# Side-chain swaps in a nanobody against an RNA 2',3'-cyclic phosphodiesterase

The target is RNA 2',3'-cyclic phosphodiesterase from Janthinobacterium.

Target sequence: MSPDTHCPRLFYALWPDAATRAALAAWQARLQGKPVRVDKLHLTLAFLGQRPASDLPALLAILAQLPARPMPLLFDHASHFTQLALAWAALAQPSPALLDLRAACMRSLAQQGLAPRFEHDRFTPHVTLARQAPPPASQDFAPIAWQADELVLVESLKSSGDYRIVASRKLT

Starting nanobody, numbered sequentially along the chain: EVQLQASGGGLVQAGGSLRLSCAASRSIEDFYGSGWYRQAPGKQRELVASILSDGRTLYPDSVKGRFAISRDNAENTVYLQMNSLKPEDTAVYYCNTVTYSLHHFWGQGTQVTVSS

Structure prediction before any mutation:
Amino acid sequence: MSPDTHCPRLFYALWPDAATRAALAAWQARLQGKPVRVDKLHLTLAFLGQRPASDLPALLAILAQLPARPMPLLFDHASHFTQLALAWAALAQPSPALLDLRAACMRSLAQQGLAPRFEHDRFTPHVTLARQAPPPASQDFAPIAWQADELVLVESLKSSGDYRIVASRKLT
Amino acid sequence: EVQLQASGGGLVQAGGSLRLSCAASRSIEDFYGSGWYRQAPGKQRELVASILSDGRTLYPDSVKGRFAISRDNAENTVYLQMNSLKPEDTAVYYCNTVTYSLHHFWGQGTQVTVSS
């Protein structure tokens, strides 16, 4: 935790292992635009925005207590979001385990009075691959099978653009 | 829940200007981006301007140089300045915000009609 950050900008995420990061980087090489740094690749579970540091104990307790187990995620195509100029890795099919984890996360946040008010029922699982990107030129991507097993609370450091892992929980 | 109120539409002659406003009920700094779309009869809704949380803006070629998006974070308002209007700009204009989960919140539309 950074003692100098009055209102850290936070999110929960599933954090890829090294093999999954390498596979995502291979997809990035086939895209145009500005690639996301490999060490910042992630699947956001819940964006929390800027929070007073006094929220951290509750956020850490939620991380520790979410009913989560390792889950398989399969990415088989790249999608594009025109308004944001983003290319992102998309799941082949909905993941019920991931949707359940997201729902549990949002319920736990709401019970603590911490829910983001704009995170209603809208959740599109994705890993952002490139910014300032046109639509992908092709879909010739080797599918990525990721056994997701690391859940994190992350601080987004506005000044450096870096991410700082505030806490990590290995799923078993 | 976020509420968005778009205003400023109307009838204008070709070559004229209009300024659209979109007032949000919540801080627009909480969103990944805000934007304006338009939909002409029989067509799909299309993006005409985007402003991201870091201030970057995006425009399709059809409006680049003529439209300008801006925001006022203190007033939670996003603006679209439309200059050099053409009859093909006639449409219902919608503002939106986009969350970090890649979902839109939409305002009600405002009609812009450009006569020749």

All structures and binding changes here are computed from predicted interfaces, not measured.

## CDR1 and the tip of CDR3

With G35S, the binder is predicted to bind the target far more loosely. Binder G35 only grazes target Q83, yet the serine mutant cannot be placed reliably on the target. The position may have no room for a side chain, or may need the backbone flexibility of glycine. The starting design remains the parent sequence.

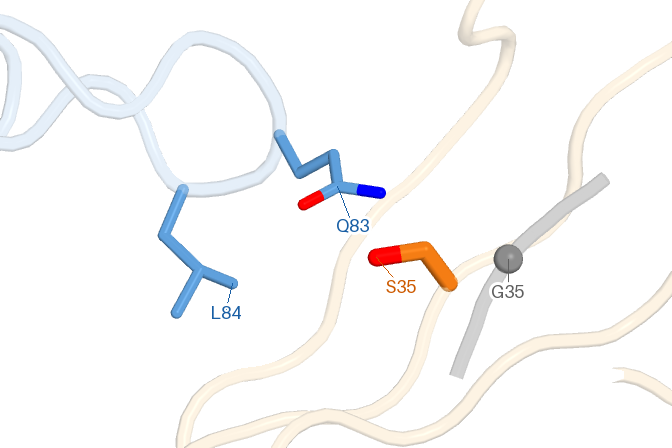
G35S beside target Q83 and L84, with the old side chain in gray, the new one in orange and target residues in blue. These views use one predicted model apiece and draw its polar contacts as dashes; the text goes by what most predictions agree on, which may be fewer bonds.

The swap S101K has the predicted effect of a much looser hold. Binder S101 hydrogen-bonds to target E119. Lysine could in principle pair with that glutamate, but no dependable complex emerges, suggesting that a compact hydroxyl suits the site better than a long, charged chain. S101 stays.

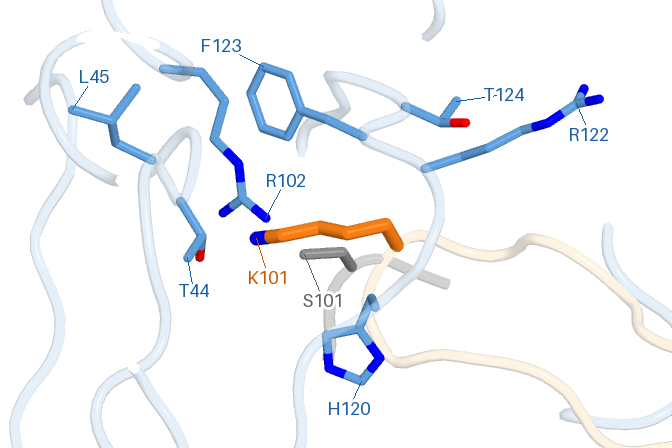
S101K among target residues including H120, R122, F123 and T124.

L102A renders the binder far less potent in predicted binding. Binder L102 rests against target F81, W88 and H126, a cluster of rings well suited to a large hydrophobic side chain. Alanine is probably too short to fill this space, and the mutant finds no convincing bound position. The parent sequence keeps leucine.

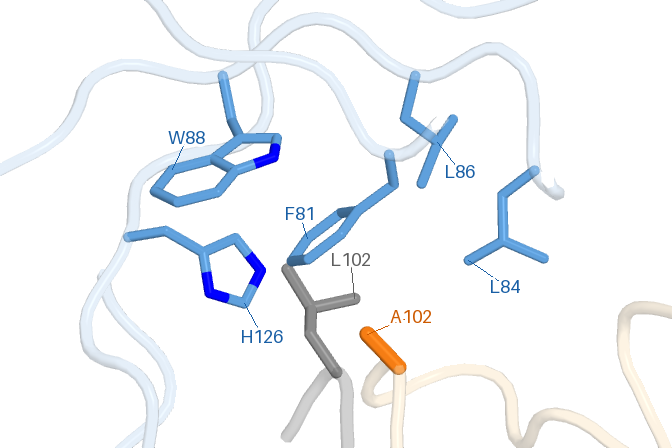
L102A with target F81, L84, L86, W88 and H126.

With Y32L, the binder is expected to bind more loosely. Binder Y32 lies against target L84 and L86 and hydrogen-bonds to target R131. Leucine retains only the L84 contact, while binder L58 newly meets target A85. The reduced reach may contribute, though the contacts alone do not establish the cause. The swap is dropped.

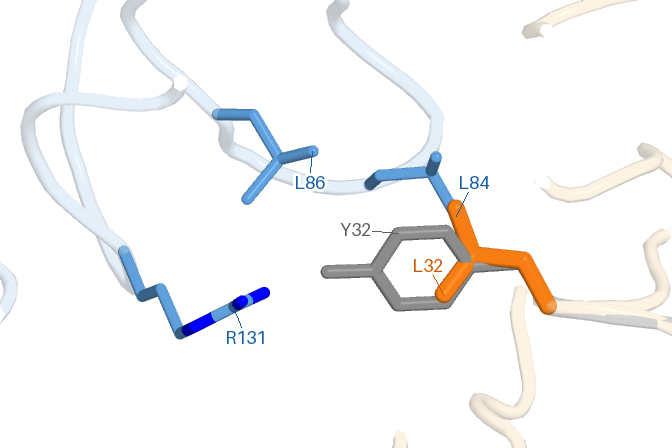
Y32L with target L84, L86 and R131.

For Y100H, the computed effect is a tighter hold. Binder Y100 touches target F47 and hydrogen-bonds to target R9; histidine keeps the ring contact and gives up the bond. Elsewhere, binder R26 gains a hydrogen bond to the backbone of target R117, and binder S101 settles against target F123. The smaller ring may let the loops seat more closely. This mutant becomes the parent sequence.

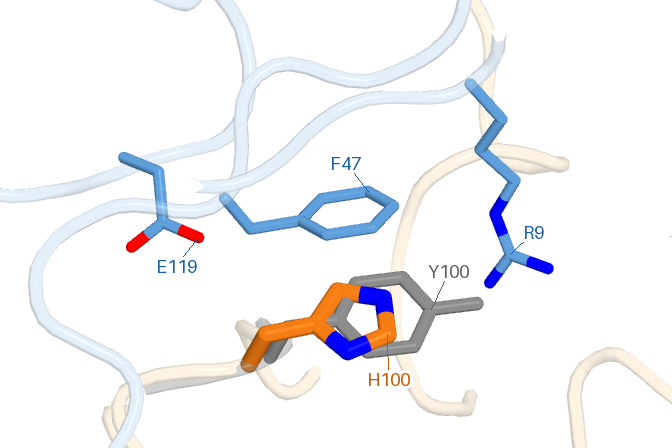
Y100H with target R9, F47 and E119.

D30N+Y32P makes the binder more potent in modelled binding. Binder D30 leans on target F118, whereas N30 has no consistent partner. Binder P32 stays against target L84 but lacks the tyrosine's contacts with target L86 and R131, so these appear dispensable here and cannot fully explain the Y32L result. Target Q83 gains packing from binder V98 and a hydrogen bond from binder H104, while binder R26 loses its bond to target R117. Proline may shape CDR1 favorably, but neither swap is tested alone. Both enter the parent sequence.

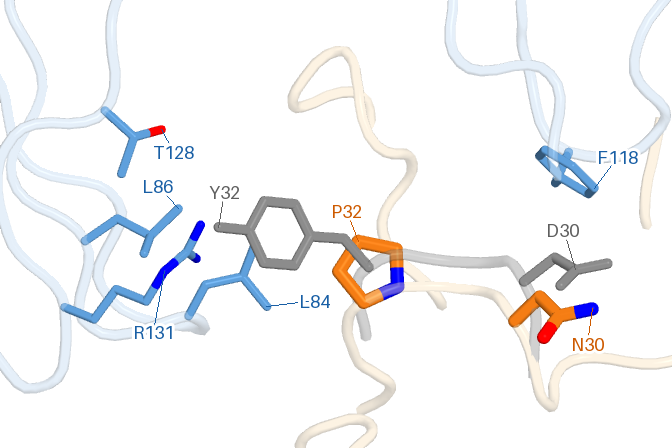
D30N+Y32P with target L84, L86, F118, T128 and R131.

## The surface around target Q83 and the adjoining CDR3 loop

With G35D, the binder is predicted to bind far more loosely than the parent sequence. The light touch of binder G35 on target Q83 gives way to a complex with no trustworthy arrangement. Since neutral serine behaves similarly, the likely problem is the loss of glycine more than the added charge. G35 stays.

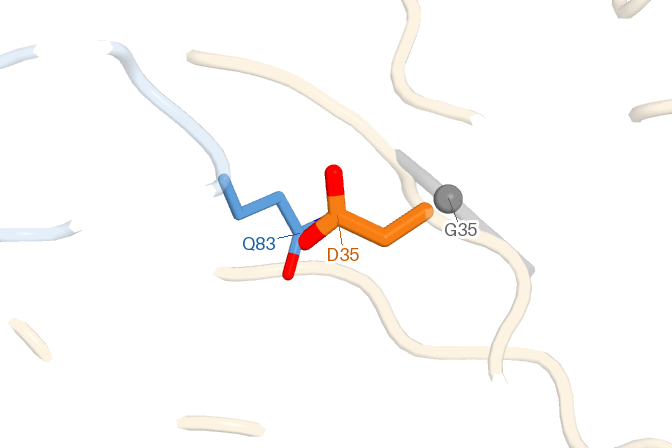
G35D near target Q83, with the mutant superimposed on the earlier design's pose.

The expected effect of T99V+S101R is a much looser hold. Binder V99 presses on target F118, which threonine only brushed. Binder S101 had hydrogen-bonded to target E119, touched target F123 and paired its backbone with that of target T124; arginine instead lies near target R131, another positive charge. The binder shifts, gaining some packing through its L102 and F105, but its V98 and H104 leave target Q83 and its H103 leaves target R122. The S101K result makes arginine the likelier cause, though valine's part is unresolved. Neither swap is kept.

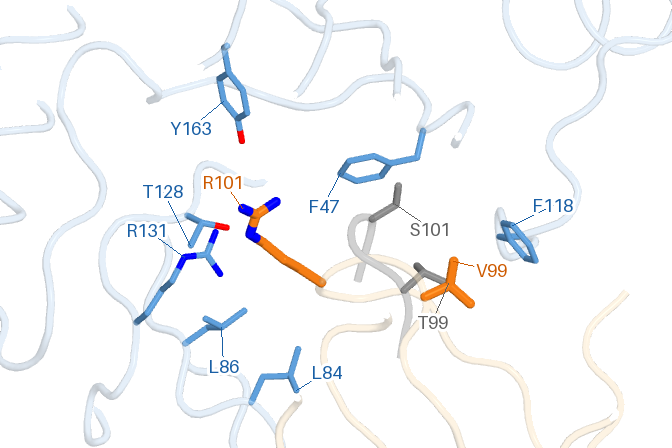
T99V+S101R with target residues including F47, F118 and R131, with the old binder superimposed on the new pose.

V98L leaves the binder less potent in computed binding. Either side chain contacts target F81, Q83 and L84, but with leucine the hydrogen bond from binder H104 to target Q83 disappears. The extra bulk plausibly crowds a space that valine already fills, and V98 is retained.

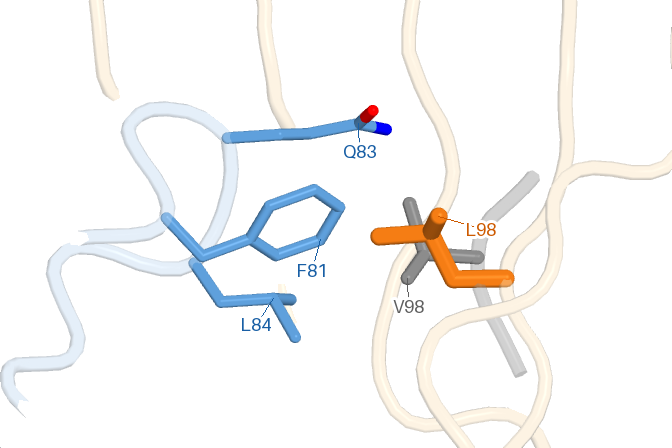
V98L with target F81, Q83 and L84.

## CDR2 and its CDR1 neighbors

Carrying S34Y+S50W, the binder is modelled as binding far more loosely. Binder S34 skims target Q83, while binder S50 sits against that residue and hydrogen-bonds to its backbone. With both serines replaced by aromatic rings, no reliable binding mode is found. Crowding and loss of the S50 hydroxyl are plausible causes, but the swaps cannot be separated. Both are discarded.

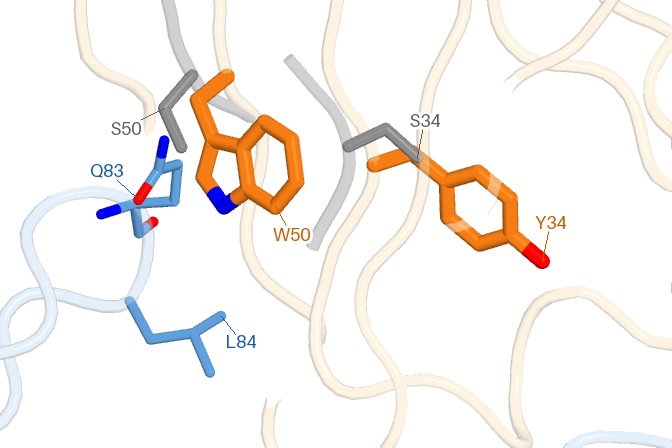
S34Y+S50W with target Q83 and L84.

For P32Q+R56F, the predicted effect is a much tighter hold. The direct partners are unchanged: binder position 32 meets target L84, and binder position 56 meets target Q132. Farther away, the backbones of binder H100 and S101 gain hydrogen bonds to target E119, binder V2 reaches target F118, and binder L47 leaves target T82. Glutamine frees the backbone from proline's ring, and phenylalanine replaces a positive charge with a flat, nonpolar face. Either could help the binder seat better, and the contacts do not show which. The pair joins the parent sequence.

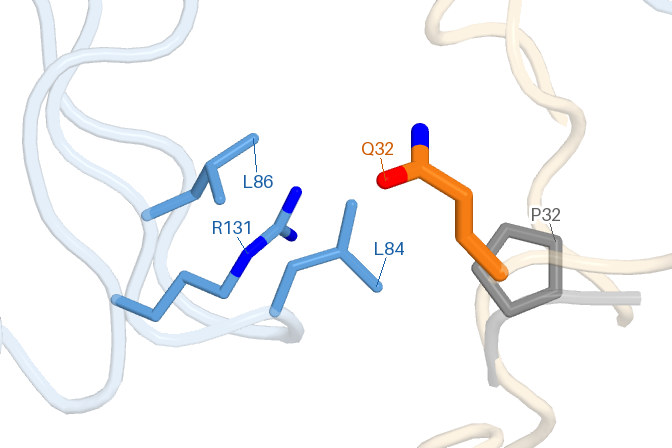
P32Q with target L84, L86 and R131.

S50L+L52Y is predicted to render the binder far less potent at binding. Binder L50 contacts target L84 in place of serine's packing and hydrogen bond at target Q83. Binder Y52 keeps leucine's contact with target L84, reaches target R131 and bonds to the backbones of target L84 and Q132. Binder D54 also gains a salt bridge to target R131, and binder N30 meets target F47. However, target Q83 loses binder L47, its bond from binder Y37 moves from side chain to backbone, and target F118 loses binder V2. The new contacts apparently do not repay the disturbance around target Q83, and the parent sequence stands.

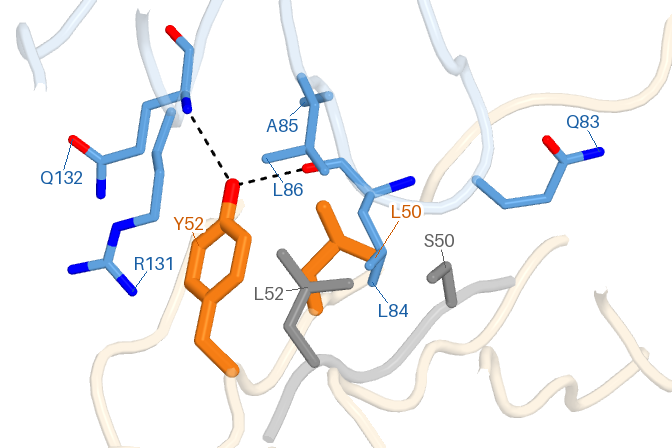
S50L+L52Y with target residues including Q83, L84, R131 and Q132.

## CDR1 and CDR3 at target Q83 and the R117–T124 loop

With R26Q+S101P, the binder is expected to bind far more loosely. Binder R26 lies against target R117 despite their like charges; glutamine removes both the possible repulsion and the contact. Binder S101 had engaged target E119, R122, F123 and T124, whereas proline touches only target F81. Contacts also rearrange at target F118, which loses binder V2 and F31 and gains binder T99. Proline lacks serine's hydroxyl and backbone NH, a likely explanation, although it is not tested alone. Neither swap is carried forward.

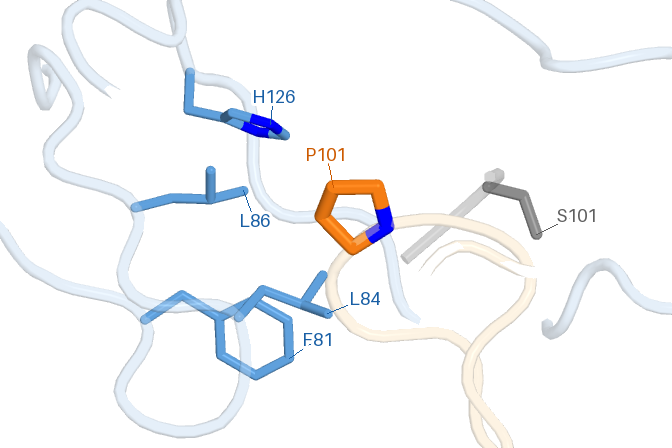
S101P with target F81, L84, L86 and H126, with the old binder superimposed on the new pose.

After S34R, the computed hold is neither clearly tighter nor looser. Arginine, like serine, makes only glancing contact with target Q83, and binder L47 regains target T82. The position can thus accept a long side chain, which hints that S50W drove the earlier S34Y+S50W result, although tyrosine is more rigid than arginine. The parent sequence keeps S34.

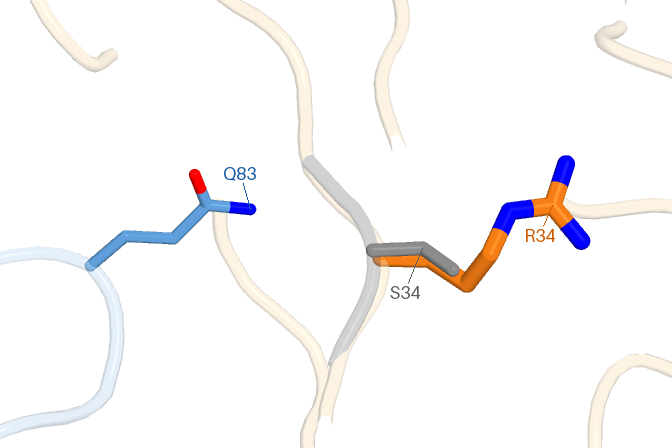
S34R beside target Q83.

H103G+H104R renders the binder far less potent in predicted binding. Binder H103 nestles among target H120, R122 and F123 and hydrogen-bonds to target T124, while binder H104 touches target F81 and bonds to target Q83. Neither replacement holds a lasting contact. The binder moves, and its F31, V98 and T99 lose packing with target F118, Q83 and E119, respectively. One or both histidines probably brace CDR3 by combining ring packing with hydrogen bonding. Both are retained.

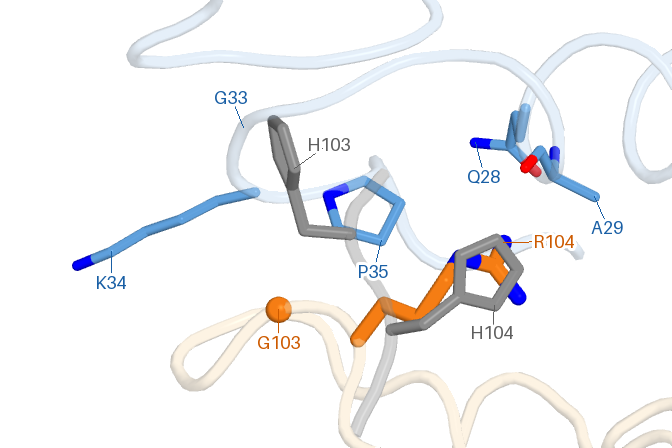
H103G+H104R with target Q28, A29, G33, K34 and P35, with the old binder superimposed on the new pose.

## The whole interface

The best design carries D30N+Y32Q+R56F+Y100H. It has a confidently modelled interface and is predicted to bind far more tightly than the starting nanobody.

Final sequence: EVQLQASGGGLVQAGGSLRLSCAASRSIENFQGSGWYRQAPGKQRELVASILSDGFTLYPDSVKGRFAISRDNAENTVYLQMNSLKPEDTAVYYCNTVTHSLHHFWGQGTQVTVSS

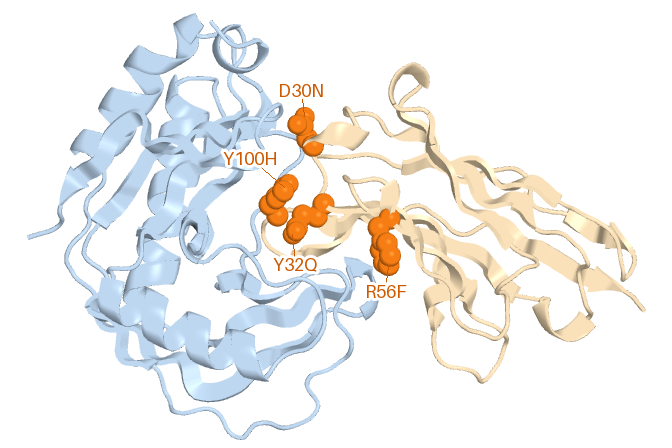
The final complex, with the target in pale blue, the binder in pale orange and side chains that differ from the start as orange spheres.

The predictions favor a CDR3 that grips both the target's aromatic cluster and its E119–T124 stretch. In the binder, this means a small hydrogen-bonding S101, a large hydrophobic L102, and histidines at 103 and 104. Histidine is also preferred to tyrosine at binder position 100, the only gain traced to a single swap.

They also favor a close fit around target Q83, with binder G35, S50 and V98 kept compact and binder Y37 and N96 supplying hydrogen bonds. Binder Q32 against target L84 and binder F56 against target Q132 are favored as a pair, while the contribution of binder N30 is unresolved.

Predicted binding suffers when the binder gains a side chain at 35, lengthens V98 or trims L102. It also falls in every mutant that puts a long cation or proline at 101, enlarges S50 or replaces H103 and H104 together, even when new contacts form elsewhere.